# Side-chain chemistry at a minibinder interface with a Tepidibacillus radical SAM protein

The target was a radical SAM protein from Tepidibacillus, possibly a single domain of it. Its site was a largely helical surface where aromatic and aliphatic side chains lay among acidic and polar ones. The starting design, a 92-residue minibinder, met this surface with its second and third helices.

Target sequence: MKQVVKFVYDFRLGINIPQFDKDWEEYSTLEQSYIIDRWEQERAKIPDRIKLVEKEIMEKQELMFEMSFEEYCKVHEEIVDKASVINELNIWFRTQGEVTE

Starting binder sequence: MIEAVKELFEEAKEAVLEVLEQFPELKEAEKQVKKLIKFGEKLFRKALKEVEKLPEEEQKEKIKELASAIILFAASLIKFILDAIQQYKLNQ

Predicted starting complex, target first:
Amino acid sequence: MKQVVKFVYDFRLGINIPQFDKDWEEYSTLEQSYIIDRWEQERAKIPDRIKLVEKEIMEKQELMFEMSFEEYCKVHEEIVDKASVINELNIWFRTQGEVTE
Amino acid sequence: MIEAVKELFEEAKEAVLEVLEQFPELKEAEKQVKKLIKFGEKLFRKALKEVEKLPEEEQKEKIKELASAIILFAASLIKFILDAIQQYKLNQ
């Protein structure tokens, strides 16, 4: 099947993100439907991906609870980075395309 | 001195939450920030109890370390919020 839009794996998010080479309205109705269907398949992975990152945060926090507050604040950015991943995944999860008439 | 660092932590927490109030559309970021504050506050309170046990001459240095750590903690959360704002604007 010919590639209509390239879906590129984002290692930080753990899902494939669509890369558009033109404006959404410039894709035909058939192309738009294909892209939407392909994206819905990827989007369906997001809830499980979020749960995995949440688990990683919880595991790190369990280890960090034994740290002093000063030590925690020096490495706390690791947790913040994972929270940022969850925020981005939620934004992508709420992103849905519609066929333009 | 101990009261001053307690006040600093509360002021840092309030400053972070005030930034979030300016962006009510960031509901998921708000949830994450509140969880991070709650966890950090638990560790901060634990640290305060340990400082209270120290001889008075040692308390000054430890309080200065806590104040520095609070600043790092707040700065990291503000950076997270700013990144969340940018992510939201780019996708919408």
């Amino acid at each position: 099947m010919k590639q209509v839009v390239k879906f590129v794996y984002d290692f930080r998010l753990g899902i494939n993100i669509p890369q558009f080479d033109k404006d959404w309205e410039e894709y035909s109705t058939l192309e738009q439907s294909y892209i939407i269907d392909r994206w819905e398949q990827e989007r369906a992975k997001i809830p499980d991906r979020i749960k995995l990152v949440e688990k990683e945060i919880m595991e790190k926090q369990e280890l960090m609870f034994e740290m002093s507050f000063e030590e925690y604040c020096k490495v706390h950015e690791e947790i913040v980075d994972k929270a940022s991943v969850i925020n981005e995944l939620n934004i992508w999860f709420r992103t849905q395309g519609e066929v333009t008439e | 001195m101990i009261e001053a660092v307690k006040e600093l932590f509360e002021e840092a927490k309030e400053a972070v939450l005030e930034v979030l109030e300016q962006f009510p559309e960031l509901k998921e970021a708000e949830k994450q920030v509140k969880k991070l504050i709650k966890f950090g506050e638990k560790l901060f309170r634990k640290a305060l109890k340990e400082v209270e046990k120290l001889p008075e001459e040692e308390q000054k240095e430890k309080i200065k370390e806590l104040a520095s750590a609070i600043i790092l903690f707040a700065a990291s959360l503000i950076k997270f919020i700013l990144d969340a704002i940018q992510q939201y604007k780019l996708n919408q």

Each binder mutant was made from, and compared with, the best design so far, here called the parent sequence. All structures were computed models of the complex, and all binding outcomes were predictions drawn from them, not measurements.

## Helix 2 and the target's aromatic patch

With Phe39Met applied, predicted binding to the target was reduced. The binder's phenylalanine had rested against target Gln61, Met64, Phe65 and Tyr72, and the mutant could not be placed reliably. A flexible methionine may have supported this arrangement less well than a rigid ring. The change was discarded.

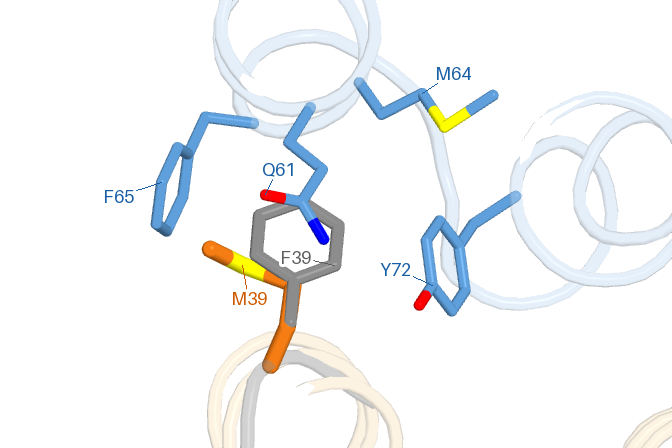
Phe39Met beside target Gln61, Met64, Phe65 and Tyr72, with the old side chain in gray, the new one in orange and target residues in blue. Only one of the repeated predictions is pictured each time, with dashes for its possible hydrogen bonds; the discussion ignores those that don't recur across predictions.

The changes Gln32Tyr, Ala47Leu, Glu65Tyr and Phe80Val were made together, and the predicted outcome was a steep decline in binding. Binder Gln32 and Phe80 had both touched target Ala83, while Ala47 grazed target Phe69 and Glu65 lay near target Glu70. Removing that pairing of like charges did not rescue the set, which gave no dependable model and was dropped.

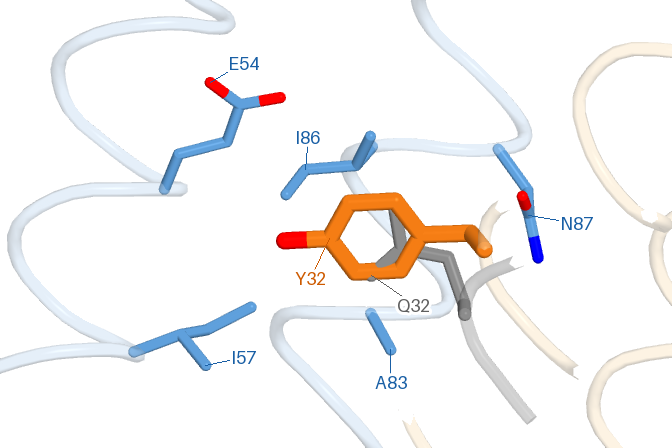
Gln32Tyr with target Glu54, Ile57, Ala83, Ile86 and Asn87.

Relative to the parent sequence, Leu36Ala, Gly40Ala, Leu43Lys and Phe80Leu made a far better predicted binder. Binder Leu43 had offered only nonpolar contact with target Phe65, Phe69 and Tyr72. Lysine still lay against Phe69 and Tyr72, but also hydrogen-bonded to the target backbone at Met64, Phe65 and Met67. Its hydrocarbon stem and terminal amine plausibly suited a place where aromatic rings adjoin the exposed carbonyls of a helix end.

Binder Ala40 settled against target Tyr72, which glycine had scarcely reached. The smaller Ala36 gave up target Ile79, and Leu80 kept only target Val80. The whole binder shifted, losing contacts with target Gln61, Glu88 and Asn90 while bringing its Phe9 onto target Phe69 and its Leu72 onto target Lys74 and Glu77. No single change could be credited, and all four were carried forward.

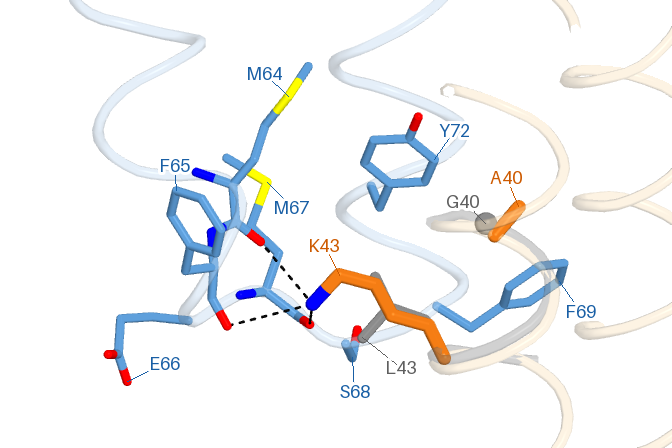
Leu43Lys and Gly40Ala near target Met64 to Phe69 and Tyr72, with the old binder laid onto the new pose.

## Helix 3 and the target's polar residues

Following Lys62Glu, Ser76Asn, Asp83His and Leu90Met, the complex showed greatly impaired predicted binding. The charge reversal at binder position 62 turned a salt bridge with target Glu70 into a likely repulsion. Asn76 lacked serine's hydrogen bond to target His76, and binder Lys79 lost its salt bridge to target Asp81. These losses probably outweighed the new packing of His83 on target Ser84, while Met90 merely preserved contact with target Ile91. The parent sequence was retained.

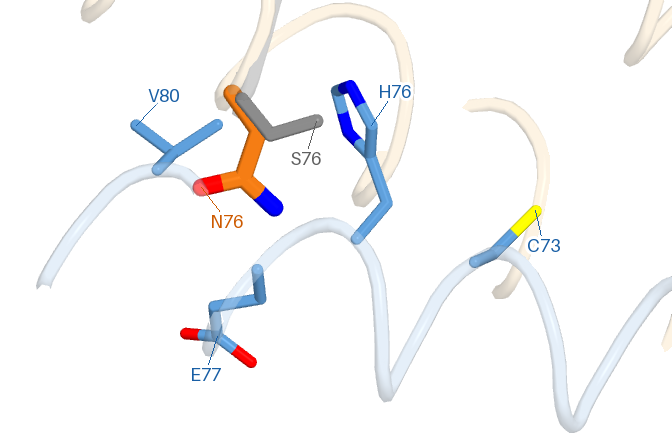
Ser76Asn with target Cys73, His76, Glu77 and Val80.

Grafting Ser76Ala onto the parent sequence left its predicted grip on the target about the same. Alanine stayed against target Glu77 but could not hydrogen-bond to target His76. A new hydrogen bond between binder Asp83 and target Ser84 may have compensated. The change was not adopted.

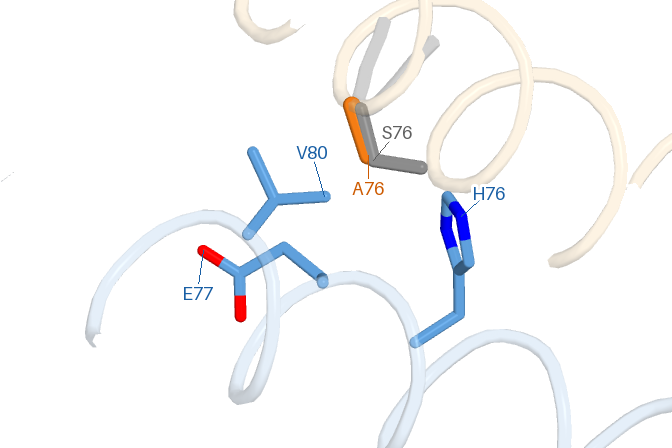
Ser76Ala with target His76, Glu77 and Val80.

## Around target Tyr72 and His76

With Ala40Val, Phe44Tyr, Leu72Trp and Asp83Asn applied, binding was predicted to be much reduced. Binder Ala40 had fitted against target Tyr72, Phe44 against target Phe69, and Leu72 against target Lys74 and Glu77, whereas Asp83 made only glancing contact. Enlarging the packed side chains may have crowded the interface, although no trustworthy pose emerged to show it. The set was rejected.

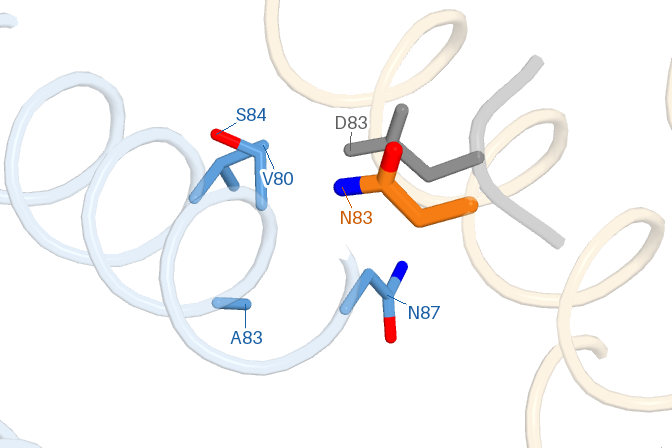
Asp83Asn with target Val80, Ala83, Ser84 and Asn87.

The change Phe39Gly was made alone, and the predicted outcome was an improvement in binding. The ring's packing on target Met64, Phe65 and Tyr72 gave way to a faint touch on Tyr72, and binder Lys79 lost its salt bridge to target Asp81. However, binder Lys43 gained contact with target Met67, so removing the ring perhaps let helix 2 seat more comfortably. Methionine had been tried in a different parent sequence and pose, where the ring may have mattered more. Gly39 was carried forward.

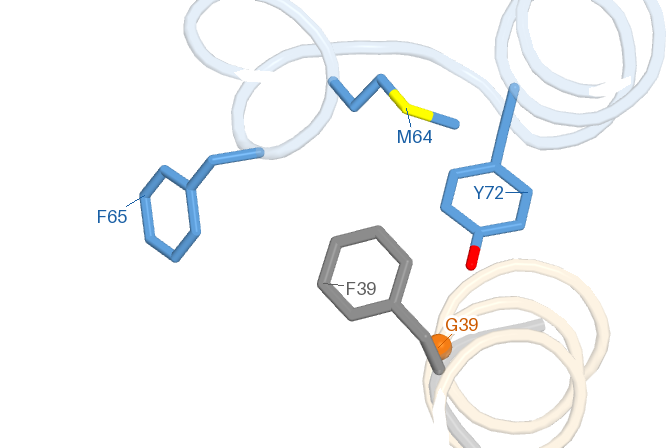
Phe39Gly with target Met64, Phe65 and Tyr72.

Relative to this parent sequence, Ser76Ala made a poorer predicted binder. Again the hydrogen bond to target His76 disappeared while contact with target Glu77 remained, but this time no new bond appeared elsewhere. That difference could explain why a previously neutral change now carried a cost. Serine was kept.

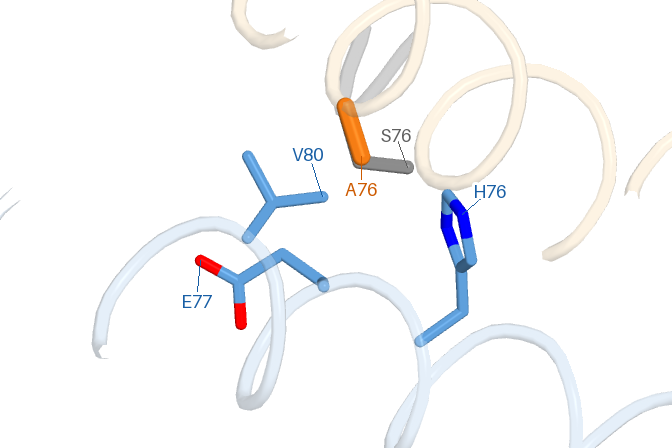
Ser76Ala beside target His76, Glu77 and Val80.

Following Ala40Glu, the complex showed severely impaired predicted binding. Alanine's methyl group had sat against target Tyr72, and the mutant found no convincing placement. A longer, charged side chain was presumably hard to accommodate against the aromatic patch, where it would have to shed water. Alanine was retained.

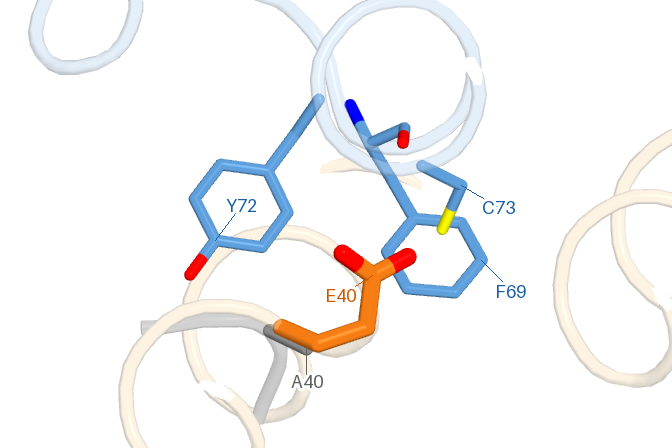
Ala40Glu near target Phe69, Tyr72 and Cys73, with the mutant laid onto the earlier design's pose.

## The packed faces of helices 2 and 3

Grafting Ala69Trp, Lys79Thr, Leu80Thr and Gln87Arg onto the parent sequence greatly loosened its predicted grip. Binder Ala69 had nestled among target Phe69, Glu70 and Cys73, Lys79 and Leu80 had covered target Val80, and Gln87 had met target Asn87. Tryptophan may have been too large and the threonines too short, but the model was too uncertain to tell. None was kept.

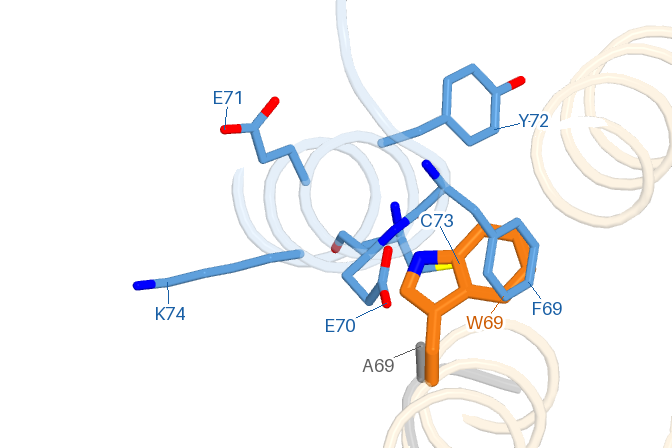
Ala69Trp near target Phe69 to Lys74, with the mutant laid onto the earlier design's pose.

With Ala40Gly, Ala69Arg, Ser76Gly and Leu80Phe applied, expected binding fell sharply. The glycines removed the methyl group facing target Tyr72 and the hydroxyl bonded to target His76, and may have destabilized their helices. Arginine added bulk and charge beside target Phe69, and phenylalanine enlarged the side chain facing target Val80. No reliable complex resulted, and the parent sequence stood.

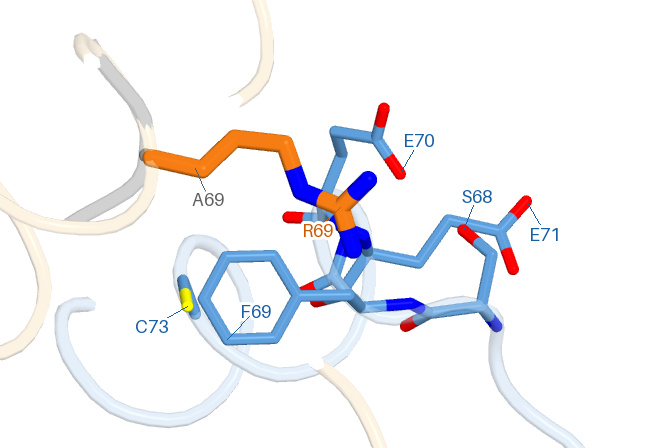
Ala69Arg near target Ser68 to Glu71 and Cys73, with the mutant laid onto the earlier design's pose.

The changes Ala40Gly, Lys43Gln, Ser76Gly and Leu82Ile were combined, and the predicted outcome was a large decline. Besides the same glycine substitutions, a shorter, neutral side chain replaced the lysine that had bonded to the target backbone. Binder Leu82 had made no consistent contact, so the other changes seemed likelier causes. The mutant's position remained unresolved, and it was set aside.

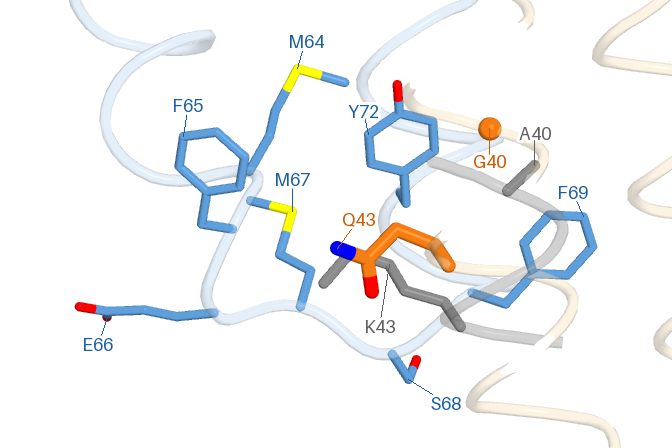
Lys43Gln and Ala40Gly with target Met64 to Phe69 and Tyr72.

Relative to the parent sequence, Ala40Lys, Ala47Gly, Leu77Gln and Leu80Phe made a far poorer predicted binder. Charged or polar groups replaced the nonpolar ones that had met target Tyr72 and His76, a plausible penalty. The light contact with target Phe69 and the packing on target Val80 may also have suffered, but no credible pose distinguished these effects. The changes were discarded.

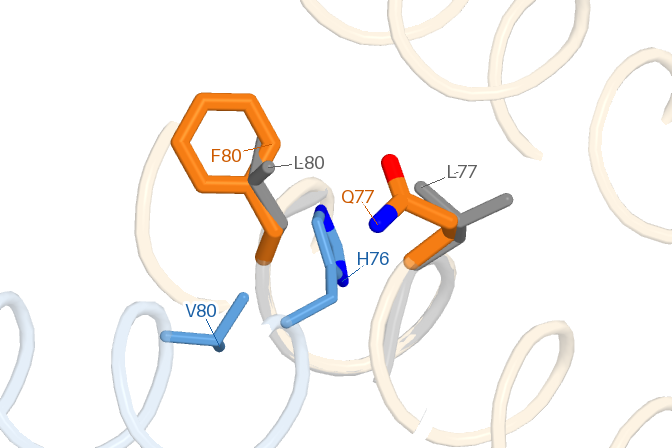
Leu80Phe and Leu77Gln near target His76 and Val80, with the mutant laid onto the earlier design's pose.

## The rim and centre of the interface

Following Ala47Leu, Glu65Arg, Lys79Arg and Gln87Phe, the complex showed much weaker computed binding. Arginine at binder position 65 might have relieved repulsion from target Glu70, whereas at 79 it preserved a positive charge that had lain near target Arg12. The other changes added bulk near target Phe69 and Asn87. With no secure placement, the contacts did not explain the loss, and the set was dropped.

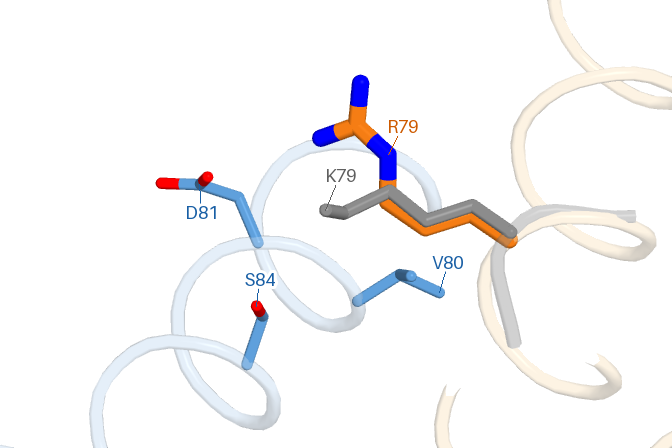
Lys79Arg near target Val80, Asp81 and Ser84, with the mutant laid onto the earlier design's pose.

Grafting Gln87Val onto the parent sequence loosened its predicted grip. Valine still touched target Asn87, and binder Asn91 gained a hydrogen bond to target Arg94, so the contacts offered no clear reason. Glutamine, which was retained, may have better suited both the helix and its polar neighbour.

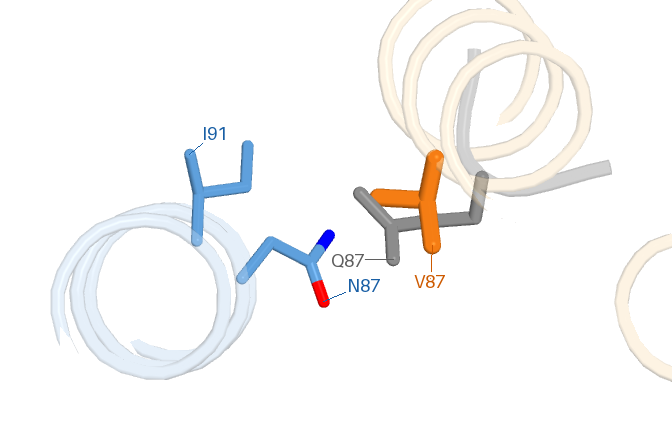
Gln87Val with target Asn87 and Ile91.

With Ala36Val, Ala69Arg, Phe73Tyr and Leu80Phe applied, predicted binding was greatly reduced. The backbone of binder Ala36 had hydrogen-bonded to target Tyr72, and binder Phe73 had lain across target Tyr72, Cys73 and His76. Every change enlarged a contacting side chain, including those facing target Phe69 and Val80, which suggested crowding. The mutant could not be positioned with confidence and was rejected.

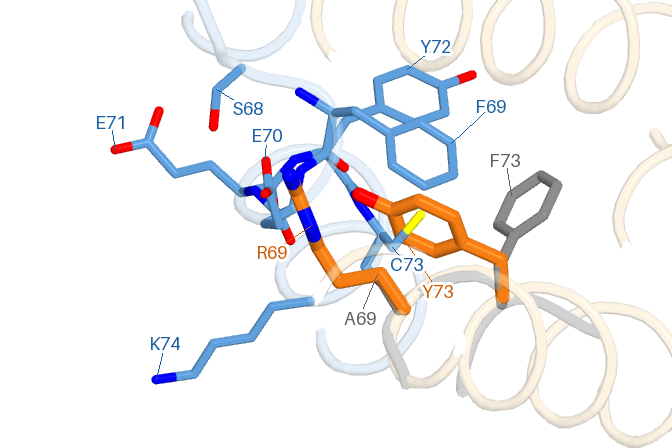
Ala69Arg and Phe73Tyr near target Ser68 to Lys74, with the mutant laid onto the earlier design's pose.

## The interface as a whole

The best design carried Leu36Ala, Phe39Gly, Gly40Ala, Leu43Lys and Phe80Leu. Its interface was modelled with confidence, and it was predicted to bind far better than the starting design.

Final binder sequence: MIEAVKELFEEAKEAVLEVLEQFPELKEAEKQVKKAIKGAEKKFRKALKEVEKLPEEEQKEKIKELASAIILFAASLIKLILDAIQQYKLNQ

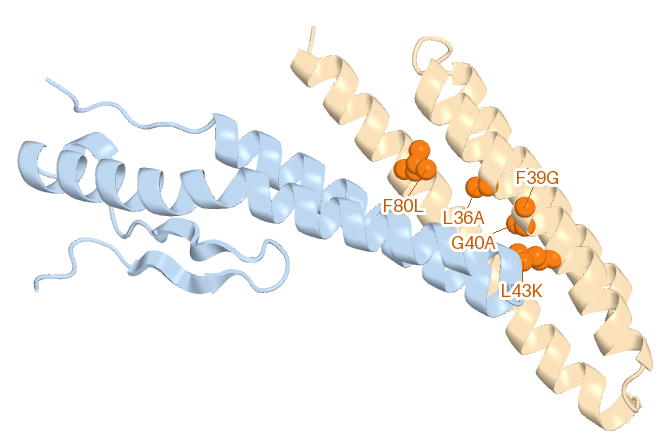
The whole final complex, with the target in pale blue, the binder in pale orange and side chains that differ from the start as orange spheres.

On binder helix 2, the predictions favored small residues at 36, 39 and 40 facing target Tyr72, together with a lysine at 43 reaching the target backbone at Met64, Phe65 and Met67. Nonpolar binder residues Phe9, Phe44, Leu66 and Ile70 surrounded target Phe69. On helix 3, the favored design placed a small Ala69 and an aromatic Phe73 against target Cys73, Ser76 in a hydrogen bond with target His76, Leu80 on target Val80, and a polar Gln87 beside target Asn87.

Single changes supported Gly39, Ala40, Ser76 and Gln87 in this setting, while the other preferences rested on combined changes or modelled contacts. The predictions argued against a long, charged side chain at 40, loss of the hydroxyl at 76 and valine at 87. Less directly, they also disfavored bulk at 69, a return to phenylalanine at 80, and an acidic residue at 62 opposite target Glu70.